A serine at the start of a short helix marks this site on the target, a carrier domain-containing protein from Bacillales. In carrier domains, such a serine typically bears the phosphopantetheine arm.

Target sequence: METTIAVKERLIEEKLIGFWNEILEQETIDTDSNFFDLGGNSLLAMQFIQMVKNNLGVRLPIKVMFEQSTIKELSVLIKQLDDMQKLS

The starting design, a helical minibinder of 93 residues: SRLRRQVIRGLDRIADRVERLSEEHPELVVRLFGALDLAHAAAKAILAGDDAALRRIERRLRRIEREAPPPVAGLARAIRRFLRIHRRRARQQ

A model of the two together, with the target as the first chain:
Amino acid sequence: METTIAVKERLIEEKLIGFWNEILEQETIDTDSNFFDLGGNSLLAMQFIQMVKNNLGVRLPIKVMFEQSTIKELSVLIKQLDDMQKLS
Amino acid sequence: SRLRRQVIRGLDRIADRVERLSEEHPELVVRLFGALDLAHAAAKAILAGDDAALRRIERRLRRIEREAPPPVAGLARAIRRFLRIHRRRARQQ
């Protein structure tokens, strides 16, 4: 059974893909694409942030979405924020 | 850059205000988040030095300030202040 950091990263990415599929109503998500380039807007971005908080326990400031964040970048950031919470 | 961080911080404060106003005035959610999209566009235009876009956004915000219900009009006024502050900062760099 995989218990590595790579397993956690894949699980985060899979969850974010699911959130974006639901919010953007697109079944195929390019994980290198920015949320707004895929047709997102500020209302949808706030919905996404709420989904991340509710499902992953991480509060993302809206500025993250405005800085051209992709699923790959968001997964790394969410892991980093989760790790920082554990150290404190 | 410092300018970019300041602009994003200001946009984050506008987003927080939109969230609070949306809870208080659920009937205005679409208008409130529409104004937030204008703030986002203004932030991008400031950082790109796109004065034509900024003038168009300013005109739309002025119309909202005159014609929208008070919570939306107040938000438009706050966004215009954000725009003026950060345009001034951009010109100083």

Every structure and binding outcome here is computed rather than measured. Each mutant is made from, and compared with, the best design so far, called the reference.

## R4K

Binder R4, in helix 1, has no steady contact with the target. Is R4K good or bad for binding?

Neither, by prediction. The lysine finds no lasting partner either, and the starting design remains the reference.

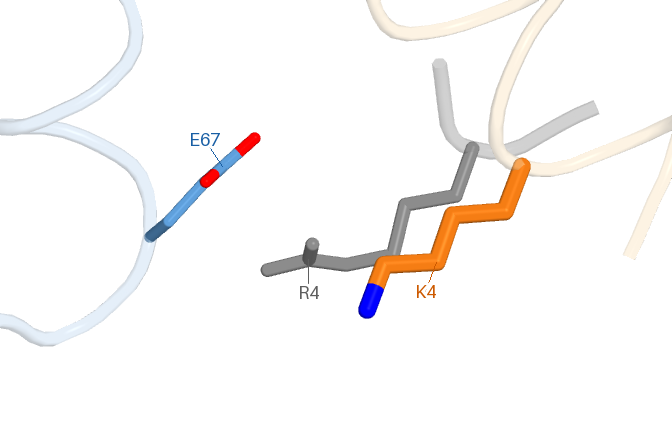
R4K near target E67, with the old side chain in gray, the new one in orange and the target in blue. Each close-up shows one of several predicted models, with close polar atoms joined by dashes; the text follows the consensus of the predictions, so the two can differ.

## V29K

Binder V29, in helix 2, only grazes target L43. In deciding what to keep, should we expect V29K to bind worse than the reference?

No, it is predicted to bind far better. K29 rests against target L43, and binder A15 gains contact with target K63. Lysine's long hydrocarbon stem probably reaches a surface that valine hardly can. V29K is carried forward.

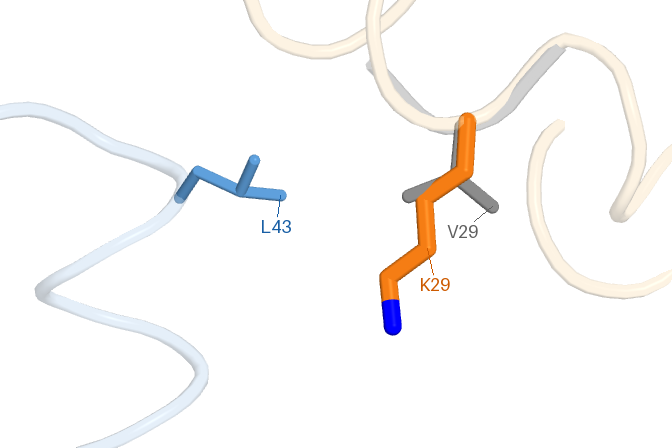
V29K beside target L43, with the old binder laid onto the new pose.

## F33A/A41D

In binder helix 2, F33 covers target S42, L43 and M46, and its backbone hydrogen-bonds to that serine; A41 has no steady partner. Does F33A/A41D strengthen binding?

No, predicted binding stays about the same, so neither mutation is kept. A33 touches the same residues without the hydrogen bond, and D41 stays free. Binder K29 gains target M46 while binder I8 loses target E67, changes that may offset each other.

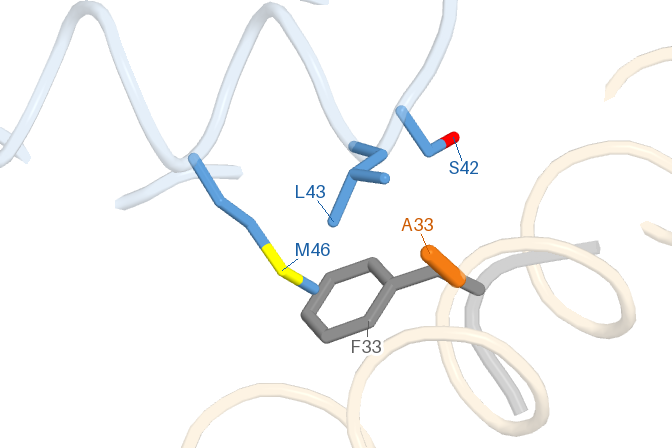
F33A with target S42, L43 and M46.

## D37G/H40V

Binder D37 hydrogen-bonds to the backbone and side chain of target S42, while binder H40, a turn along helix 2, lies against target F36 and F66. Should D37G/H40V go into an affinity-maturation round?

No, it greatly undermines predicted binding, leaving no reliable pose. Polar and aromatic contacts are removed together, so the blame cannot be divided.

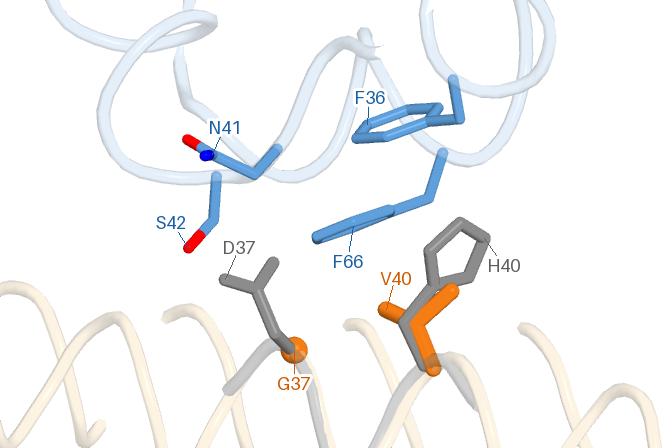
D37G/H40V laid onto the earlier design's pose, with target F36, N41, S42 and F66.

## L36F

Binder L36, in helix 2, nestles against target S42 and F66. Can you tell whether L36F improves or worsens binding?

It worsens predicted binding sharply, and the binder can no longer be placed with confidence. Phenylalanine is also hydrophobic, but its rigid ring is probably too bulky here.

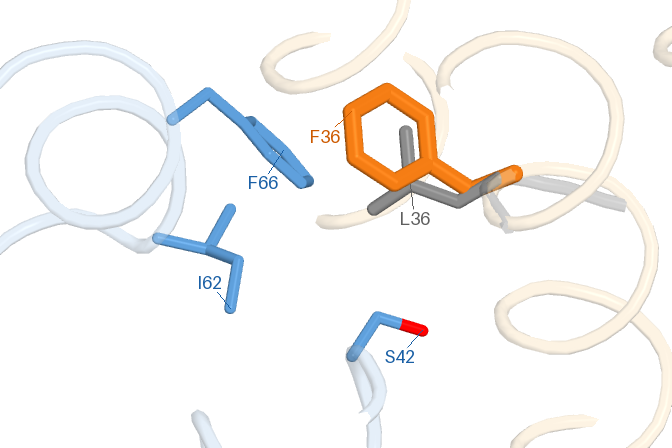
L36F laid onto the earlier design's pose, with target S42, I62 and F66.

## V30P

Binder V30, early in helix 2, touches target L43. Good or bad for binding: V30P?

Bad, according to the prediction. P30 has no steady contact with the target. Lacking a backbone amide hydrogen, proline may also disturb the helix.

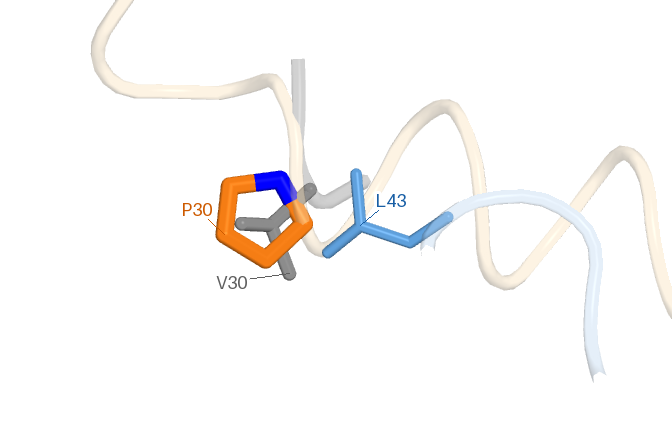
V30P beside target L43.

## I8M

Binder I8, in helix 1, leans on target E67. If we are choosing designs to keep, should I8M bind worse than the reference?

No, it is expected to bind better. M8 touches target F66 as well as E67, and binder R4 gains a salt bridge to that glutamate. The longer, flexible methionine seems able to reach the aromatic ring. I8M joins V29K in the reference.

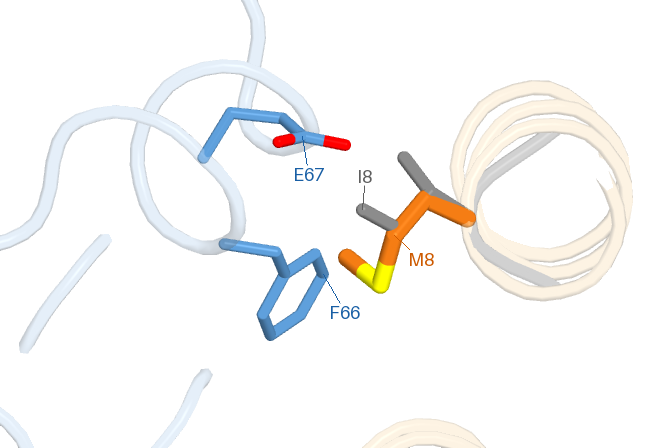
I8M with target F66 and E67.

## L36A

Binder L36 still sits against target S42 and F66. Does L36A strengthen binding?

No, modelled binding gets much weaker. Alanine only brushes those residues, and binder K29 loses target L43. A methyl group probably leaves empty much of the space that leucine fills.

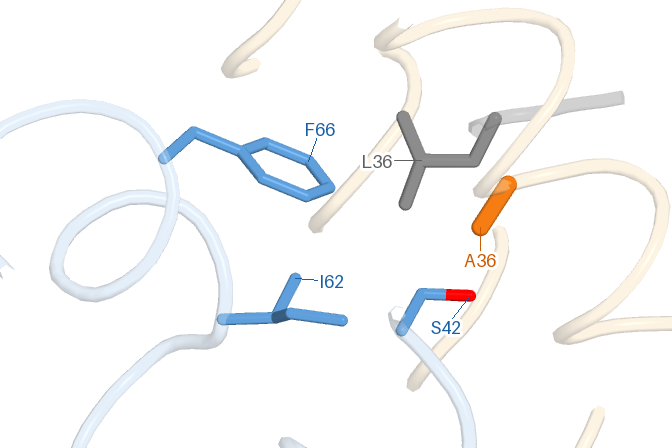
L36A with target S42, I62 and F66.

## E19D

Binder E19, in helix 1, rests on target I62 and hydrogen-bonds to its backbone. Does E19D belong in an affinity-maturation round?

No, it is predicted to undermine binding. D19 merely skims target M46 and R59, and the salt bridges from binder R4 and D16 to target E67 and K63, respectively, disappear. Aspartate keeps the charge but is apparently too short to reach the same backbone.

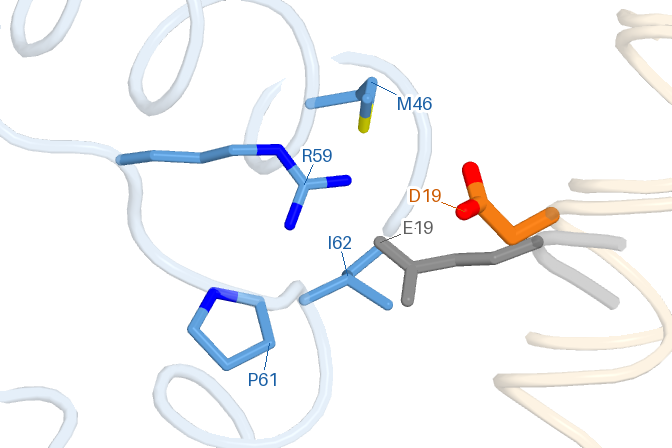
E19D with target M46, R59, P61 and I62.

## D37S

Binder D37 holds target S42 through hydrogen bonds to its backbone and hydroxyl. Would you say D37S improves or worsens binding?

It worsens computed binding greatly, and no dependable pose emerges. Serine can form hydrogen bonds, but it lacks the reach and negative charge that likely suit the exposed amides at the start of the target helix.

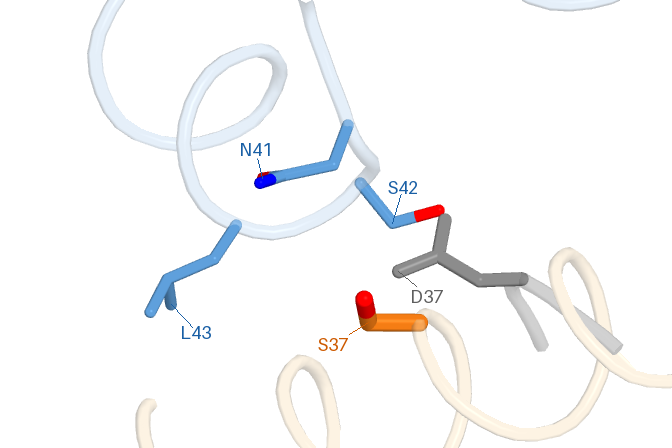
D37S with target N41, S42 and L43.

## K29E

Binder K29 lies along target L43. Is the charge reversal K29E good or bad for binding?

Bad, in the model. E29 still touches target L43, and binder F33 even gains target I62, so the contacts do not explain the drop. Charge may matter here in addition to length.

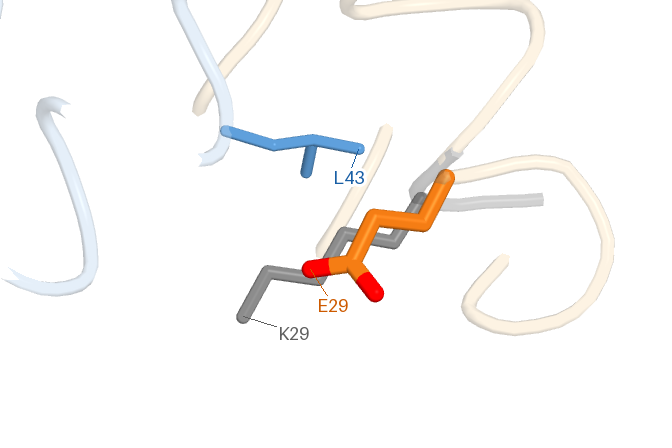
K29E beside target L43.

## A15Y

Binder A15, in helix 1, sits against target K63. As we sort the designs, should we expect A15Y to bind worse than the reference?

Yes, far worse by prediction, with no trustworthy pose. Helix 1 probably passes too close to the target here to admit a tyrosine ring.

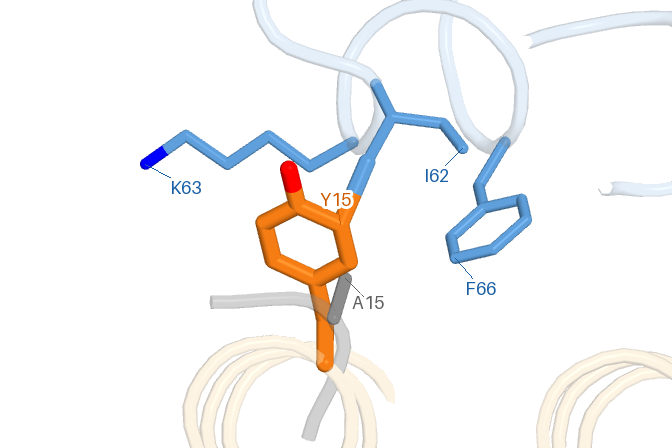
A15Y with target I62, K63 and F66.

## L11W/F33S

Binder L11, in helix 1, touches target F66; binder F33 covers target S42, L43 and M46, with a backbone hydrogen bond to the serine. Does L11W/F33S strengthen binding?

No, predicted binding becomes far weaker. Both new residues keep the old contacts and binder K29 gains target M46, but binder M8 loses target F66 and E67, and binder R4 loses its salt bridge. Tryptophan may push helix 1 away, although neither mutation is tested alone.

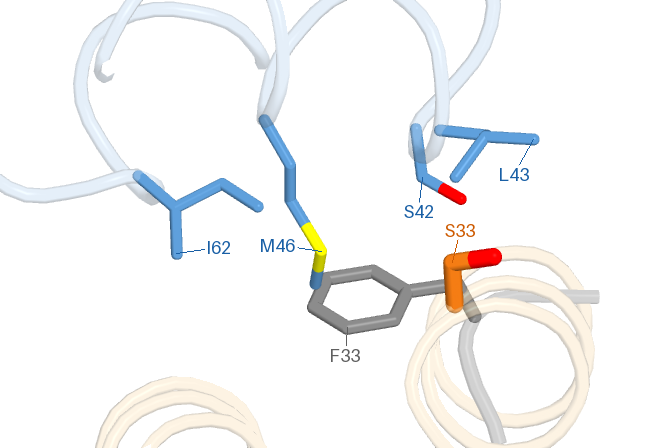
F33S with target S42, L43, M46 and I62.

## D12G/F33A

Binder D12, in helix 1, touches target K63 but lies near the like charge of target E67. Binder F33 still covers target S42, L43 and M46. Should D12G/F33A go into affinity maturation?

Yes, it boosts predicted binding, and both mutations enter the reference. G12 scarcely meets target K63, A33 keeps the phenylalanine's packing partners, and binder K29 gains target M46. Hydrogen bonds are lost from binder position 33 to target S42 and from binder E19 to target I62. Relief of charge repulsion is a plausible cause, since F33A brings no gain alongside A41D, but no mutant isolates either change.

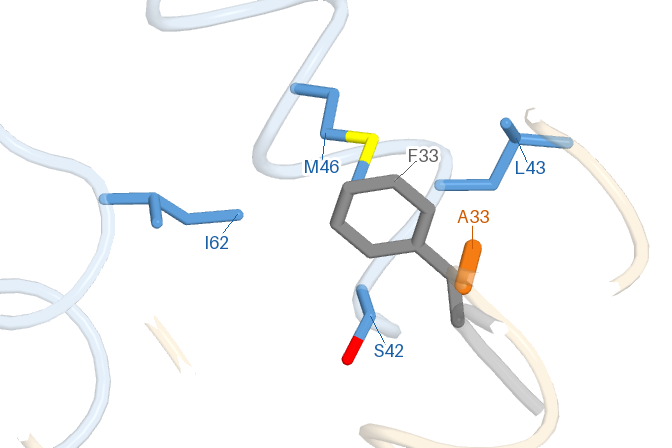
F33A with target S42, L43, M46 and I62.

## D37E

Binder D37 remains hydrogen-bonded to target S42. Can you tell whether D37E improves or worsens binding?

It worsens it greatly in the prediction. E37 keeps those bonds and touches target N41, while binder A15 and V18 gain target I62 and M46, respectively. However, binder K29 loses target L43, and binder A33 loses target S42 and M46. The extra methylene probably levers helix 2 out of place.

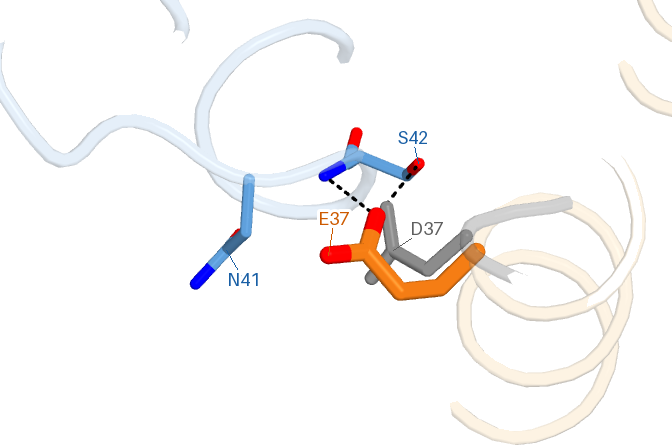
D37E with target N41 and S42.

## D37H/H40V

Binder D37 bonds to target S42, and binder H40 meets target F36 and F66. Good or bad for binding: D37H/H40V?

Very bad, as computed, with no convincing placement of the binder. Histidine is probably a poor substitute for a small carboxylate, and valine may not reach the target's rings, but their separate effects are unknown.

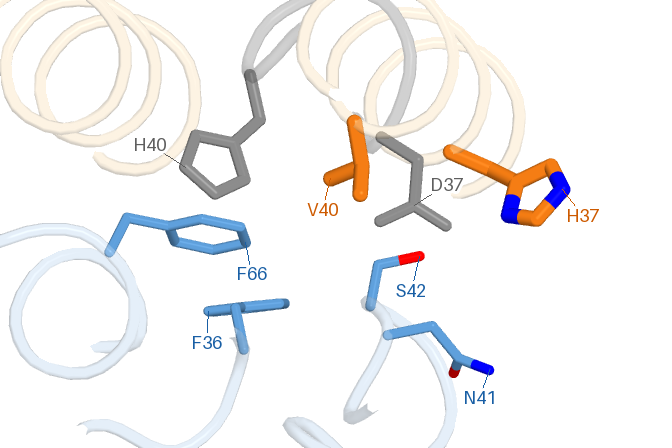
D37H/H40V with target F36, N41, S42 and F66.

## A15F

Binder A15 now touches target K63 and F66. In weighing what to keep, should we expect A15F to bind worse than the reference?

Yes, it is predicted to bind much worse. F15 meets target I62 instead. Binder D16 loses its salt bridge to target K63, binder E19 leaves target I62, and binder A33 leaves target S42. As with tyrosine, the ring seems to crowd the interface.

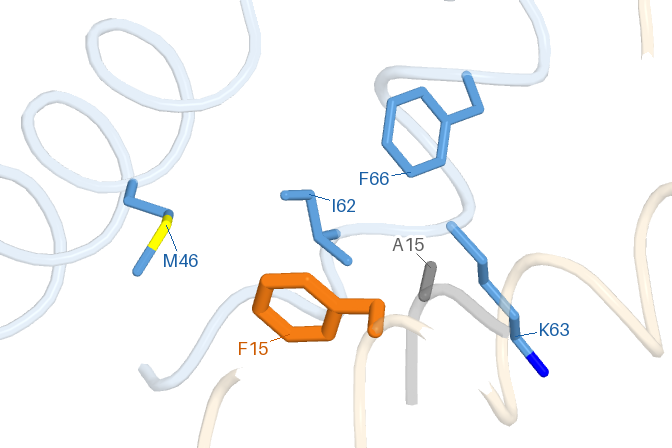
A15F with target M46, I62, K63 and F66.

## E58R

Binder E58, in helix 3, makes no lasting contact with the target. Does E58R strengthen binding?

No, modelled binding stays about the same, and the reference stands. The arginine finds no partner either, presumably lying too far away for its charge to matter.

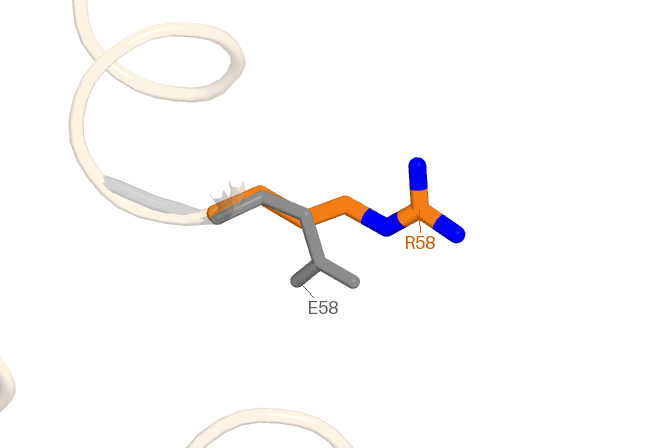
E58R, with no target residue close enough to be drawn.

## L36H

Binder L36 is tucked against target S42 and F66. Should L36H go into an affinity-maturation round?

No, it severely undermines predicted binding. H36 keeps both neighbours and adds a hydrogen bond to target S42, and binder D37 gains target N41. But binder D16 trades its salt bridge with target K63 for a bond to that residue's backbone, while binder A15 and A33 lose target K63 and M46, respectively. A polar ring apparently cannot reproduce leucine's fit.

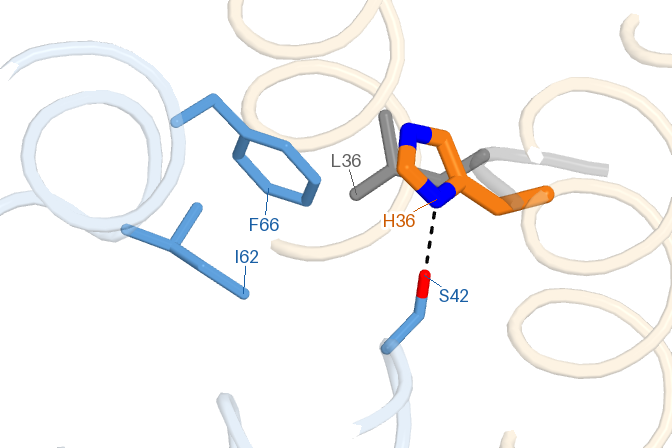
L36H with target S42, I62 and F66.

## What the target asks of a binder

The best design overall carries I8M/D12G/V29K/F33A. It has a confidently modelled interface and is predicted to bind far better than the start.

Its sequence: SRLRRQVMRGLGRIADRVERLSEEHPELKVRLAGALDLAHAAAKAILAGDDAALRRIERRLRRIEREAPPPVAGLARAIRRFLRIHRRRARQQ

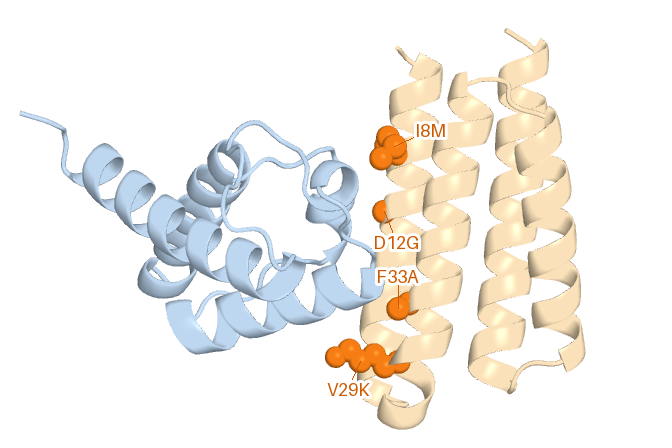
The whole final complex, with the target in pale blue, the binder in pale orange and the side chains that differ from the start as orange spheres.

The predictions favor a close fit of binder helix 2 around target S42. Binder position 37 wants aspartate for its hydrogen bonds, with both serine and glutamate faring far worse. Position 36 wants leucine, which spans target S42 and F66; alanine, phenylalanine and histidine all fall well short. Lysine at binder position 29 reaches target L43 and M46, alanine suffices at 33 in the combinations tried, and valine outperforms proline at 30. Binder H40 meets target F36 and F66, though its own contribution is never isolated.

On binder helix 1, the predictions favor methionine at 8, which joins L11 against target F66, and a small alanine at 15. Binder D16 pairs with target K63, and glutamate at binder position 19 reaches target I62 where aspartate does not. Removing the acid at binder position 12, near target E67, may also help.

The changes to avoid, as modelled, are rings at binder positions 15 and 36, a negative charge in place of lysine at 29, and any of the tested changes in length at 19, 36 or 37, however conservative they look.